# Replacements at a Two-Strand Interface on a Volvox Phosphatase-Domain Protein

The binder covers a mostly nonpolar surface formed by two target strands, with charged and polar groups around its rim. The target is an inositol polyphosphate-related phosphatase domain-containing protein from Volvox, and the chain used may be one domain of it. The structures described here are computed models, and the binding outcomes are predictions drawn from them; nothing was measured.

Target sequence: MVEVLWANDQLQKQQKKGKVLQGFKEMPIAFAPTFKFLRGTDEYDLRRAPSWTDRVLYLVRADPLFADLKPLYYMSVPELRTSDHKPVIAGFELSICPQHAGDNRHAQQRGCAIS

Starting binder, a 71-residue minibinder: QRNSKLRFSVEQRGDTVRIHVIADGKENRKGAVVVLVRAGDEPPIVIKIEVPKDEDDDVLVLIDVYPAPPN

Predicted structure:
Amino acid sequence: MVEVLWANDQLQKQQKKGKVLQGFKEMPIAFAPTFKFLRGTDEYDLRRAPSWTDRVLYLVRADPLFADLKPLYYMSVPELRTSDHKPVIAGFELSICPQHAGDNRHAQQRGCAIS
Amino acid sequence: QRNSKLRFSVEQRGDTVRIHVIADGKENRKGAVVVLVRAGDEPPIVIKIEVPKDEDDDVLVLIDVYPAPPN
């Protein structure tokens, strides 16, 4: 059942990326569908097929010599029961390397991705 | 220092910025945060983080990084 739900989700997502979300990325999903639950419970309201309606997508527009984005986490919070959705949280870390035009020697040794 | 009324928060630690985002199926509020990273007298690096209003339930996080223009 989860494999069929996932396949349908991936088809709809691919269509959307071709139109309005070109270039956006998403971290891998390792949580169960977050919609639709019976409120006050952890049980799905199976009058609707469960789905991953709660998503976080991201796009970074940066020179990679200035900045590096590291995804940190992407998970649901299944303990919350006040809604027919389970919340999804995502975390990112952006490292900045403030290199300046007059310091070319250090740029070769000190790029944000080089230790 | 972060906009605590938005569905995201931003924290800076030196030249590292962490971004935390929530998607919970409720109406997502559009928002933006600008962070400046300085190195001495050089122009700062600008980090602009936007969460534009989405058509669906998705939360979109747009991150632009560029050197600030002079002056």

In the starting model, binder strand 2 paired with the target strand running from V88 to I96. V17, I19, V21 and A23 made backbone hydrogen bonds to L94, F92, A90 and V88. Binder strand 5 paired with the other target strand, R55 to V60, and continued to R61. Beneath this pairing, I45 and I47 in strand 4 packed against F66, L94 and I96. Charged contacts lay at the edges: binder R18 met target E93, binder D64 met target R61, and the acidic binder loop D54 to D58 approached target K16.

## 1. D57G

The first variant replaced D57, in the acidic loop before strand 5, with glycine. Predicted affinity was higher than for the starting design, and D57G became the current lead. D57 had only glancing contact with target T53 and R55, and G57 had none that persisted. L62 and D64 also lost packing on R61, so the contacts do not account for the gain. One possible reason is that removing an acid eased the crowding of negative charge among the neighboring D54, E55, D56 and D58.

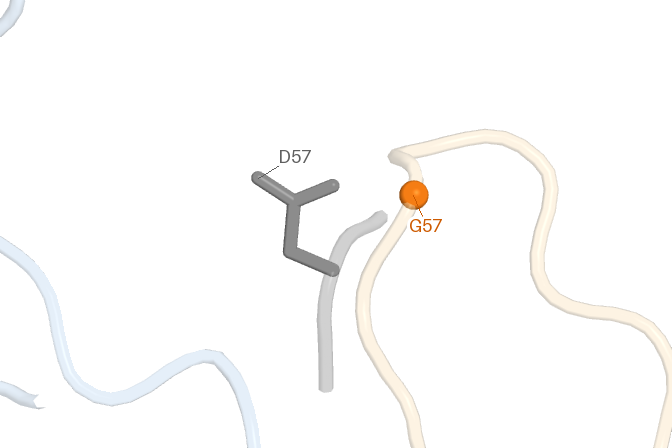
Close-up of D57G, with the old side chain in gray and the new residue in orange; target residues are blue in these views, but none is close enough to be drawn here. Dashes in these pictures mark polar contacts in a single prediction; only those that persist from model to model count as bonds in the text.

## 2. Q12M

Q12 sits in strand 1, at the margin of the interface, and this variant replaced it with methionine. Predicted affinity was lower, so the current lead stayed as it was. Q12 had touched target I96 only lightly, and M12 found no lasting contact. T16 gained packing on S95, while L62 and D64 regained packing on R61, but L62 lost F24. A nonpolar side chain without a nonpolar partner is a plausible, though unproven, cause.

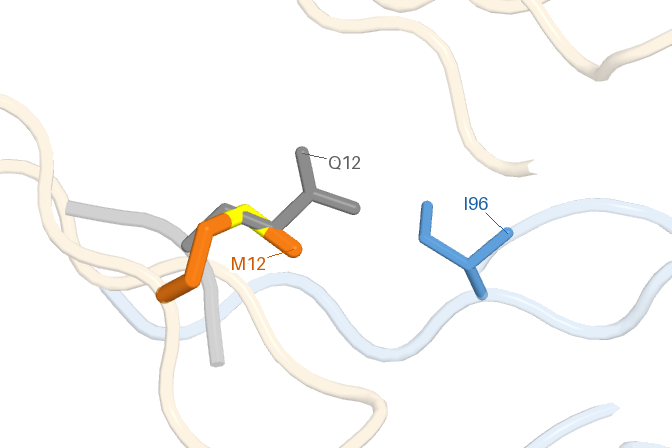
Close-up of Q12M, with target residue I96 drawn.

## 3. G25E + E42A + D64E

Three replacements were combined here: G25E in the loop after strand 2, E42A in the loop before strand 4, and D64E in strand 5. Together they gave a higher predicted affinity, and the trio was carried forward as the current lead. G25 had offered a backbone hydrogen bond to target D54; E25 instead hydrogen-bonded to S83 and packed on H85, despite lying near the like-charged D84. Residue 42 stayed at the fringe, near P98 and Q99. E64 kept the salt bridge to R61 that D64 had made and added packing on F24 and L59, perhaps because glutamate is longer than aspartate. The gain belongs to the set, since no replacement was tested alone.

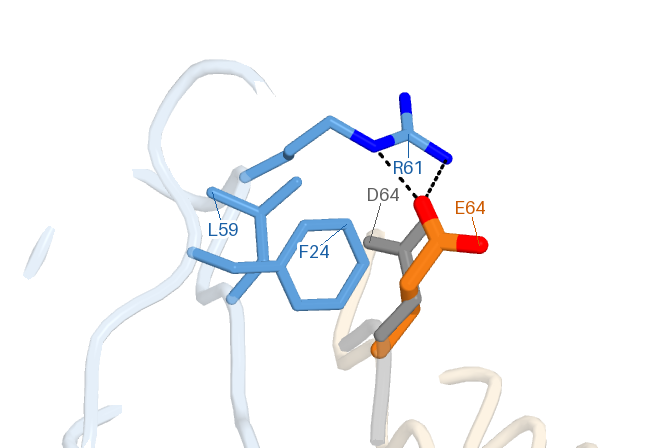
Close-up of D64E, with target residues F24, L59 and R61 drawn.

## 4. E64P

This variant returned to position 64 in strand 5, replacing the new glutamate with proline. Predicted affinity fell sharply, and the current lead was kept. E64 had joined a salt bridge to R61 with packing on F24 and L59. With P64 the modelling settled on no trustworthy placement of the binder, so the new contacts cannot be read. The likely reason is that proline fits poorly within a strand and brings no charge to R61.

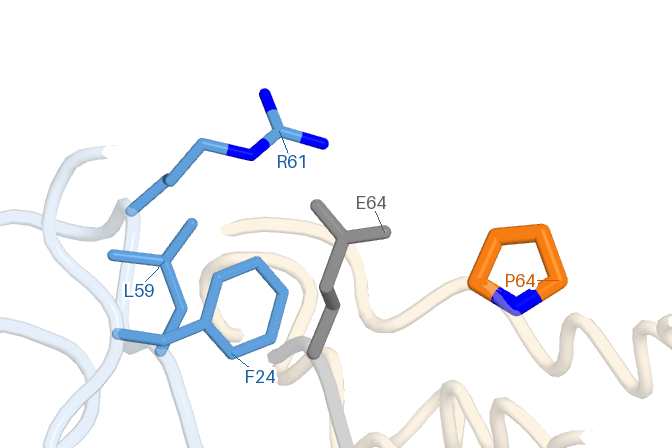
Close-up of E64P laid onto the earlier design's pose, with target residues F24, L59 and R61 drawn.

## 5. A23F + A42L + I63Y

Larger side chains entered at three positions: A23F in strand 2, A42L in the loop before strand 4, and I63Y in strand 5. The predicted affinity was much lower, and the current lead did not change. A23 had packed on D54 and paired through its backbone with V88. I63 had paired with L57 and L59 and packed on Y58 and F92, whereas A42 had made only light contact with P98 and Q99. The variant had no reliably modelled pose. Added bulk at the closely packed positions 23 and 63 may have been hard to accommodate, but the set does not show which replacement did the harm.

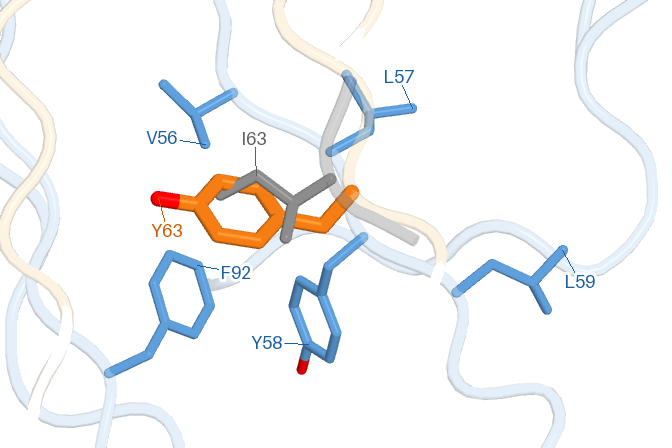
Close-up of I63Y, with target residues V56, L57, Y58, L59 and F92 drawn.

## 6. H20F

In the middle of strand 2, H20 was replaced with phenylalanine. Predicted affinity was essentially unchanged, leaving the current lead in place. H20 had both packed on target Y73 and hydrogen-bonded to it. F20 gave up the hydrogen bond, kept the packing and added contact with I89. The retained aromatic contact and the new nonpolar one may have offset the lost polar interaction.

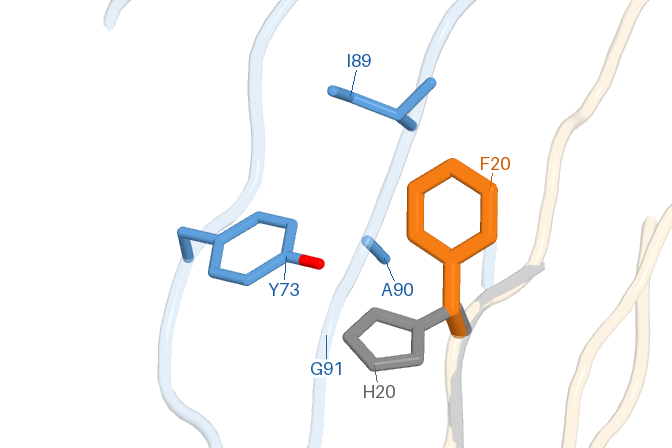
Close-up of H20F, with target residues Y73, I89, A90 and G91 drawn.

## 7. N3Y

N3 lies in the loop near the binder's N-terminus, and here it became tyrosine. The change left predicted affinity about level with the current lead, which was retained. Neither N3 nor Y3 held a lasting contact with the target. A position this detached from the interface would be expected to have little direct influence.

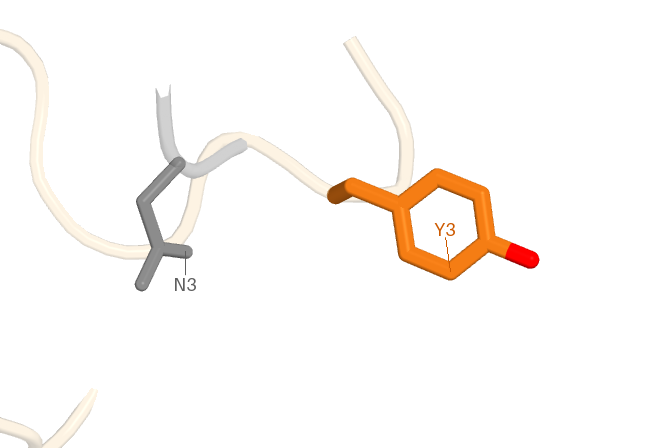
Close-up of N3Y, with the old binder laid onto the new pose; no target residue is close enough to be drawn.

## 8. E25F + K26H + V61E

This variant paired two loop replacements, E25F and K26H, with V61E in strand 5. Predicted affinity was far lower, and the current lead stood. The binder also adopted a different pose. F25 lost the hydrogen bond to S83, making backbone hydrogen bonds to D54 and H85 instead. K26 had reached the backbone of T82 through its side chain; H26 hydrogen-bonded to S83. V61 had paired with R55 and L57 and packed on V56, but E61 held no steady contact. Placing a charge against nonpolar V56 is a likely contributor, although the combination isolates no cause.

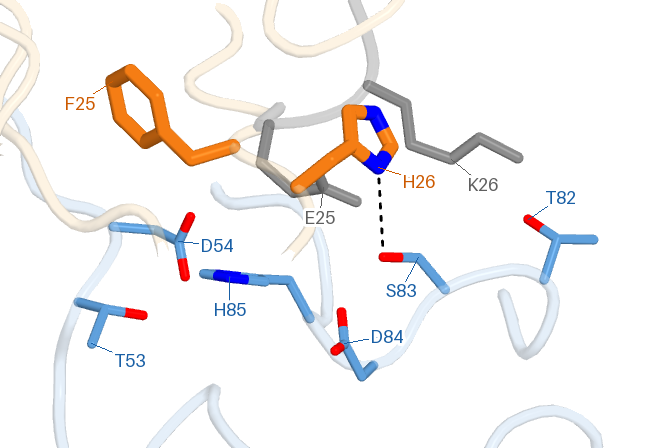
Close-up of E25F and K26H, with target residues T53, D54, T82, S83, D84 and H85 drawn.

## 9. P67R

At the far end of strand 5, P67 was replaced with arginine. There was no meaningful change in predicted affinity, and the current lead remained. P67 had packed on target A62, while R67 packed on F66. A42 also gained F66 and V65 gained V60, but A39 lost I96 and I45 lost A67. These modest exchanges may simply have balanced.

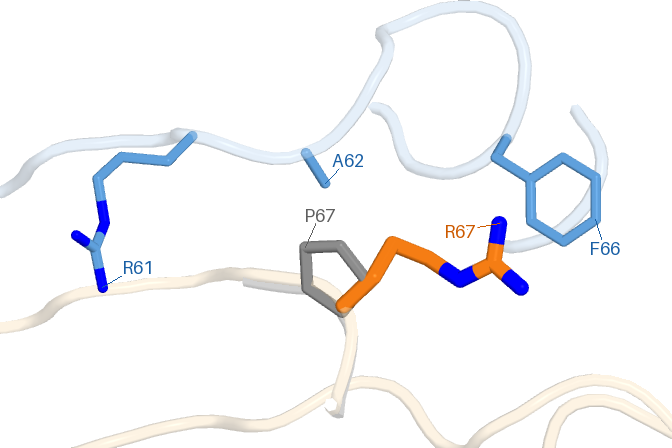
Close-up of P67R, with target residues R61, A62 and F66 drawn.

## 10. Q12D + I22W + V61Y

The replacements here were Q12D in strand 1, I22W in strand 2 and V61Y in strand 5. As a set they lowered predicted affinity, so the current lead was kept. D12 lost the light touch on I96. W22 extended the packing on I89 to L80 and P87, and Y61 preserved both the pairing with R55 and L57 and the packing on V56. T16 gained a hydrogen bond to E93, yet D15 lost its backbone bond to I96, V17 its packing on L94, and I19 its packing on F92. The bulk of tryptophan may have disturbed strand 2, but its effect was not isolated.

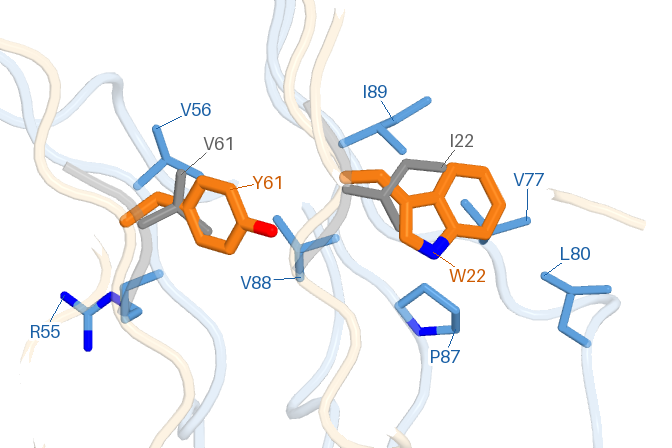
Close-up of I22W and V61Y, with target residues R55, V56, V77, L80, P87, V88 and I89 drawn.

## 11. D15N

D15, in the loop leading into strand 2, was replaced with asparagine. Predicted affinity held steady, and so did the current lead. Both D15 and N15 made a backbone hydrogen bond with I96. Because that contact does not depend on the side chain, losing the charge probably mattered little.

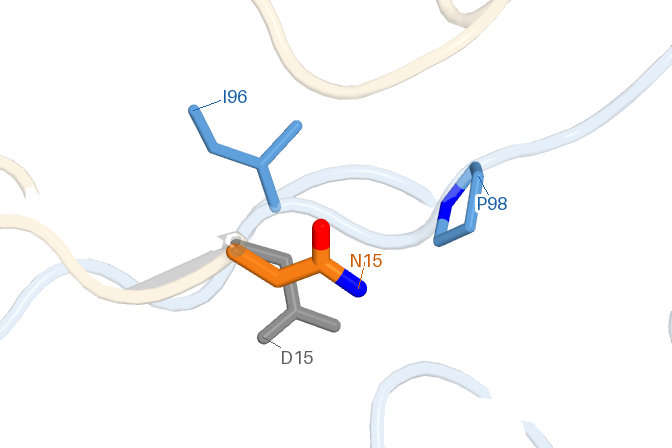
Close-up of D15N, with target residues I96 and P98 drawn.

## 12. K26P + P43D + E55N

Three loop positions changed together: K26P, P43D and E55N. The result was a lower predicted affinity, and the current lead was unaltered. K26 had hydrogen-bonded to the backbone of T82 and packed on S83; P26 packed on H85 instead. D43 lost a faint contact with Q99, and N55 gained faint ones with V20 and L21. The pose shifted, bringing salt bridges from binder R29 to D54 and from binder D56 to K16, while R18 lost L72, D24 lost P87 and E25 lost H85. Proline's inability to replace lysine's side-chain hydrogen bond may have contributed, though the three effects cannot be separated.

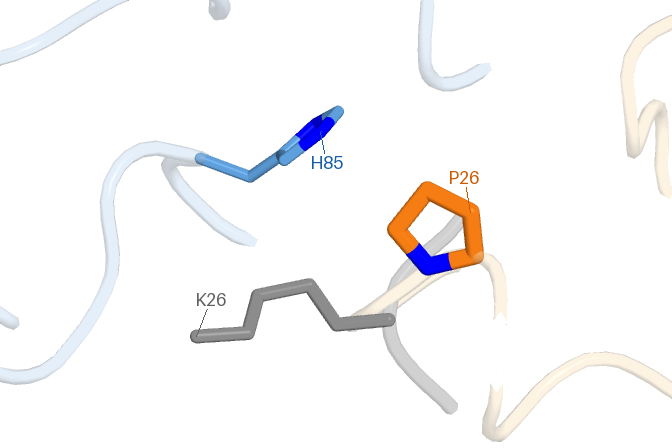
Close-up of K26P, with the old binder laid onto the new pose and target residue H85 drawn.

## 13. V21M + D58N + E64Q

V21M in strand 2, D58N in the loop before strand 5 and E64Q within strand 5 were tried together. Predicted affinity dropped by a large margin, and the current lead was retained. M21 kept the backbone pairing with A90 but exchanged packing on V56 and A90 for F92. N58 moved from T53 to R55 and no longer placed a negative charge near D54. Q64 only brushed R61 and lost F24 and L59. The pose also shifted. Neutral glutamine cannot form a salt bridge with R61, which may explain part of the drop.

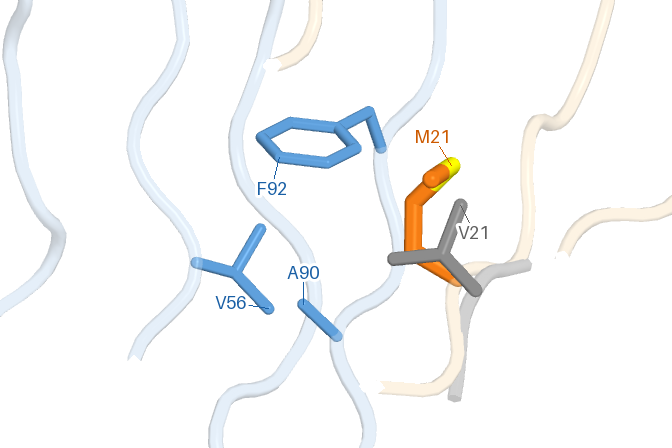
Close-up of V21M, with target residues V56, A90 and F92 drawn.

## 14. P67Y

Position 67 was revisited with tyrosine in place of proline. Predicted affinity was much the same, and the current lead did not move. Y67 kept the packing on A62, added F66 and formed a side-chain hydrogen bond to the backbone of D63. V65 also gained packing on V60. The contacts alone do not explain why these additions brought no predicted gain.

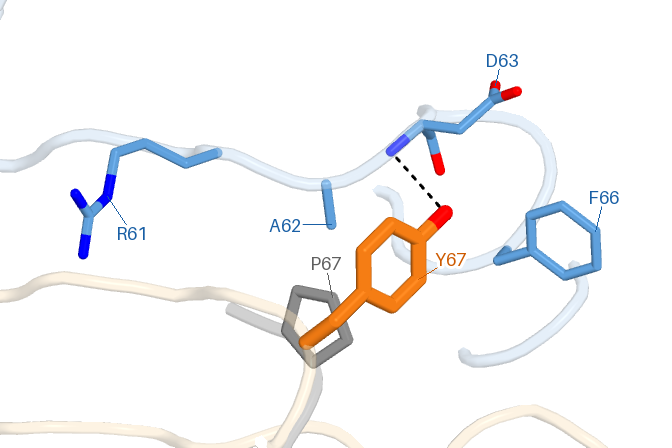
Close-up of P67Y, with target residues R61, A62, D63 and F66 drawn.

## 15. L62F

L62, in strand 5, was replaced with phenylalanine. The two designs were nearly equal in predicted affinity, and the current lead stayed. L62 had packed on L21, F24 and L57; F62 kept F24 and L57 but exchanged L21 for K19. L60 lost its packing on L57. Both side chains are nonpolar, which probably let either one serve this patch.

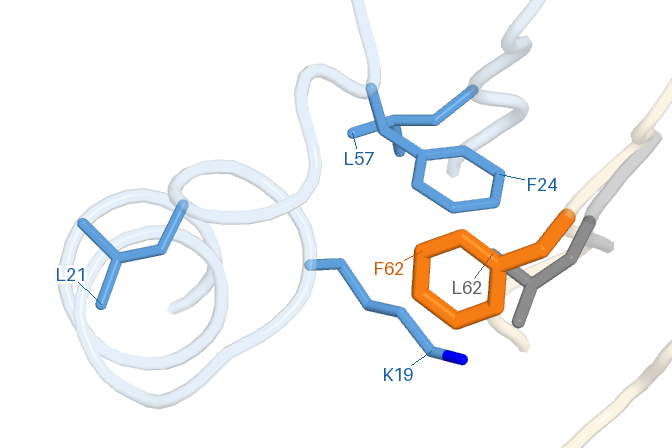
Close-up of L62F, with target residues K19, L21, F24 and L57 drawn.

## 16. Q12N

Strand 1 was altered again at Q12, this time to asparagine. Predicted affinity showed no clear change, and the current lead was kept. N12 left I96 and packed on V2. The pose shifted: T16 gained S95, while V17, R18 and I19 lost packing on L94, E93 and F92. Those losses might suggest a weaker predicted interface, so the contacts do not explain the level result.

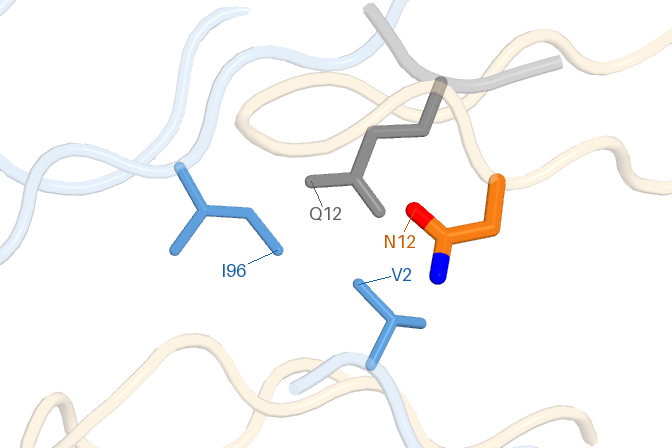
Close-up of Q12N, with target residues V2 and I96 drawn.

## The final design and what the target favors

The best design overall was the one reached with G25E + E42A + D64E on top of D57G. Its predicted affinity was higher than that of the starting design.

Final binder: QRNSKLRFSVEQRGDTVRIHVIADEKENRKGAVVVLVRAGDAPPIVIKIEVPKDEDGDVLVLIEVYPAPPN

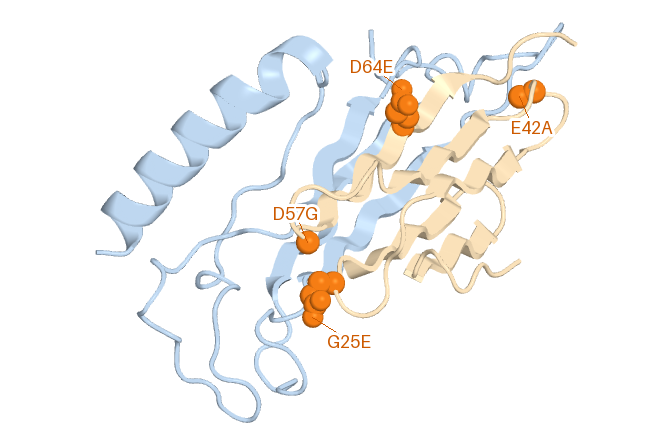
The whole final complex, with the target in pale blue, the binder in pale orange and the side chains that differ from the start shown as orange spheres.

The predictions favor a binder that pairs with both target strands. V17, I19, V21 and A23 align strand 2 with V88 to L94, while V59, V61, I63 and V65 align strand 5 with R55 to R61. Facing nonpolar target residues, these positions call for side chains that suit strands and fit the space available. Bulk at 23 and 63, and a charge at 61, appeared only in combinations with much lower predicted affinity, so caution there is reasonable but not proven.

Position 64 calls for an acid facing R61. Glutamate was part of a favorable set, proline was strongly unfavorable alone, and glutamine appeared in a strongly unfavorable set. At 25, glutamate can reach S83, and at 26, lysine can reach the backbone of T82; replacements at both were unfavorable only in company, so their separate value is uncertain. Glycine at 57 was favored over aspartate.

Other positions were more forgiving. Position 20 accepted histidine or phenylalanine beside Y73, 62 accepted leucine or phenylalanine, and 15 accepted aspartate or asparagine. Proline, arginine and tyrosine were about equal at 67, as were asparagine and tyrosine at 3. At 12, glutamine and asparagine were similar, whereas methionine was unfavorable. Above all, the predictions advise against breaking strand pairing or losing the acid opposite R61 for the sake of extra contacts at the rim.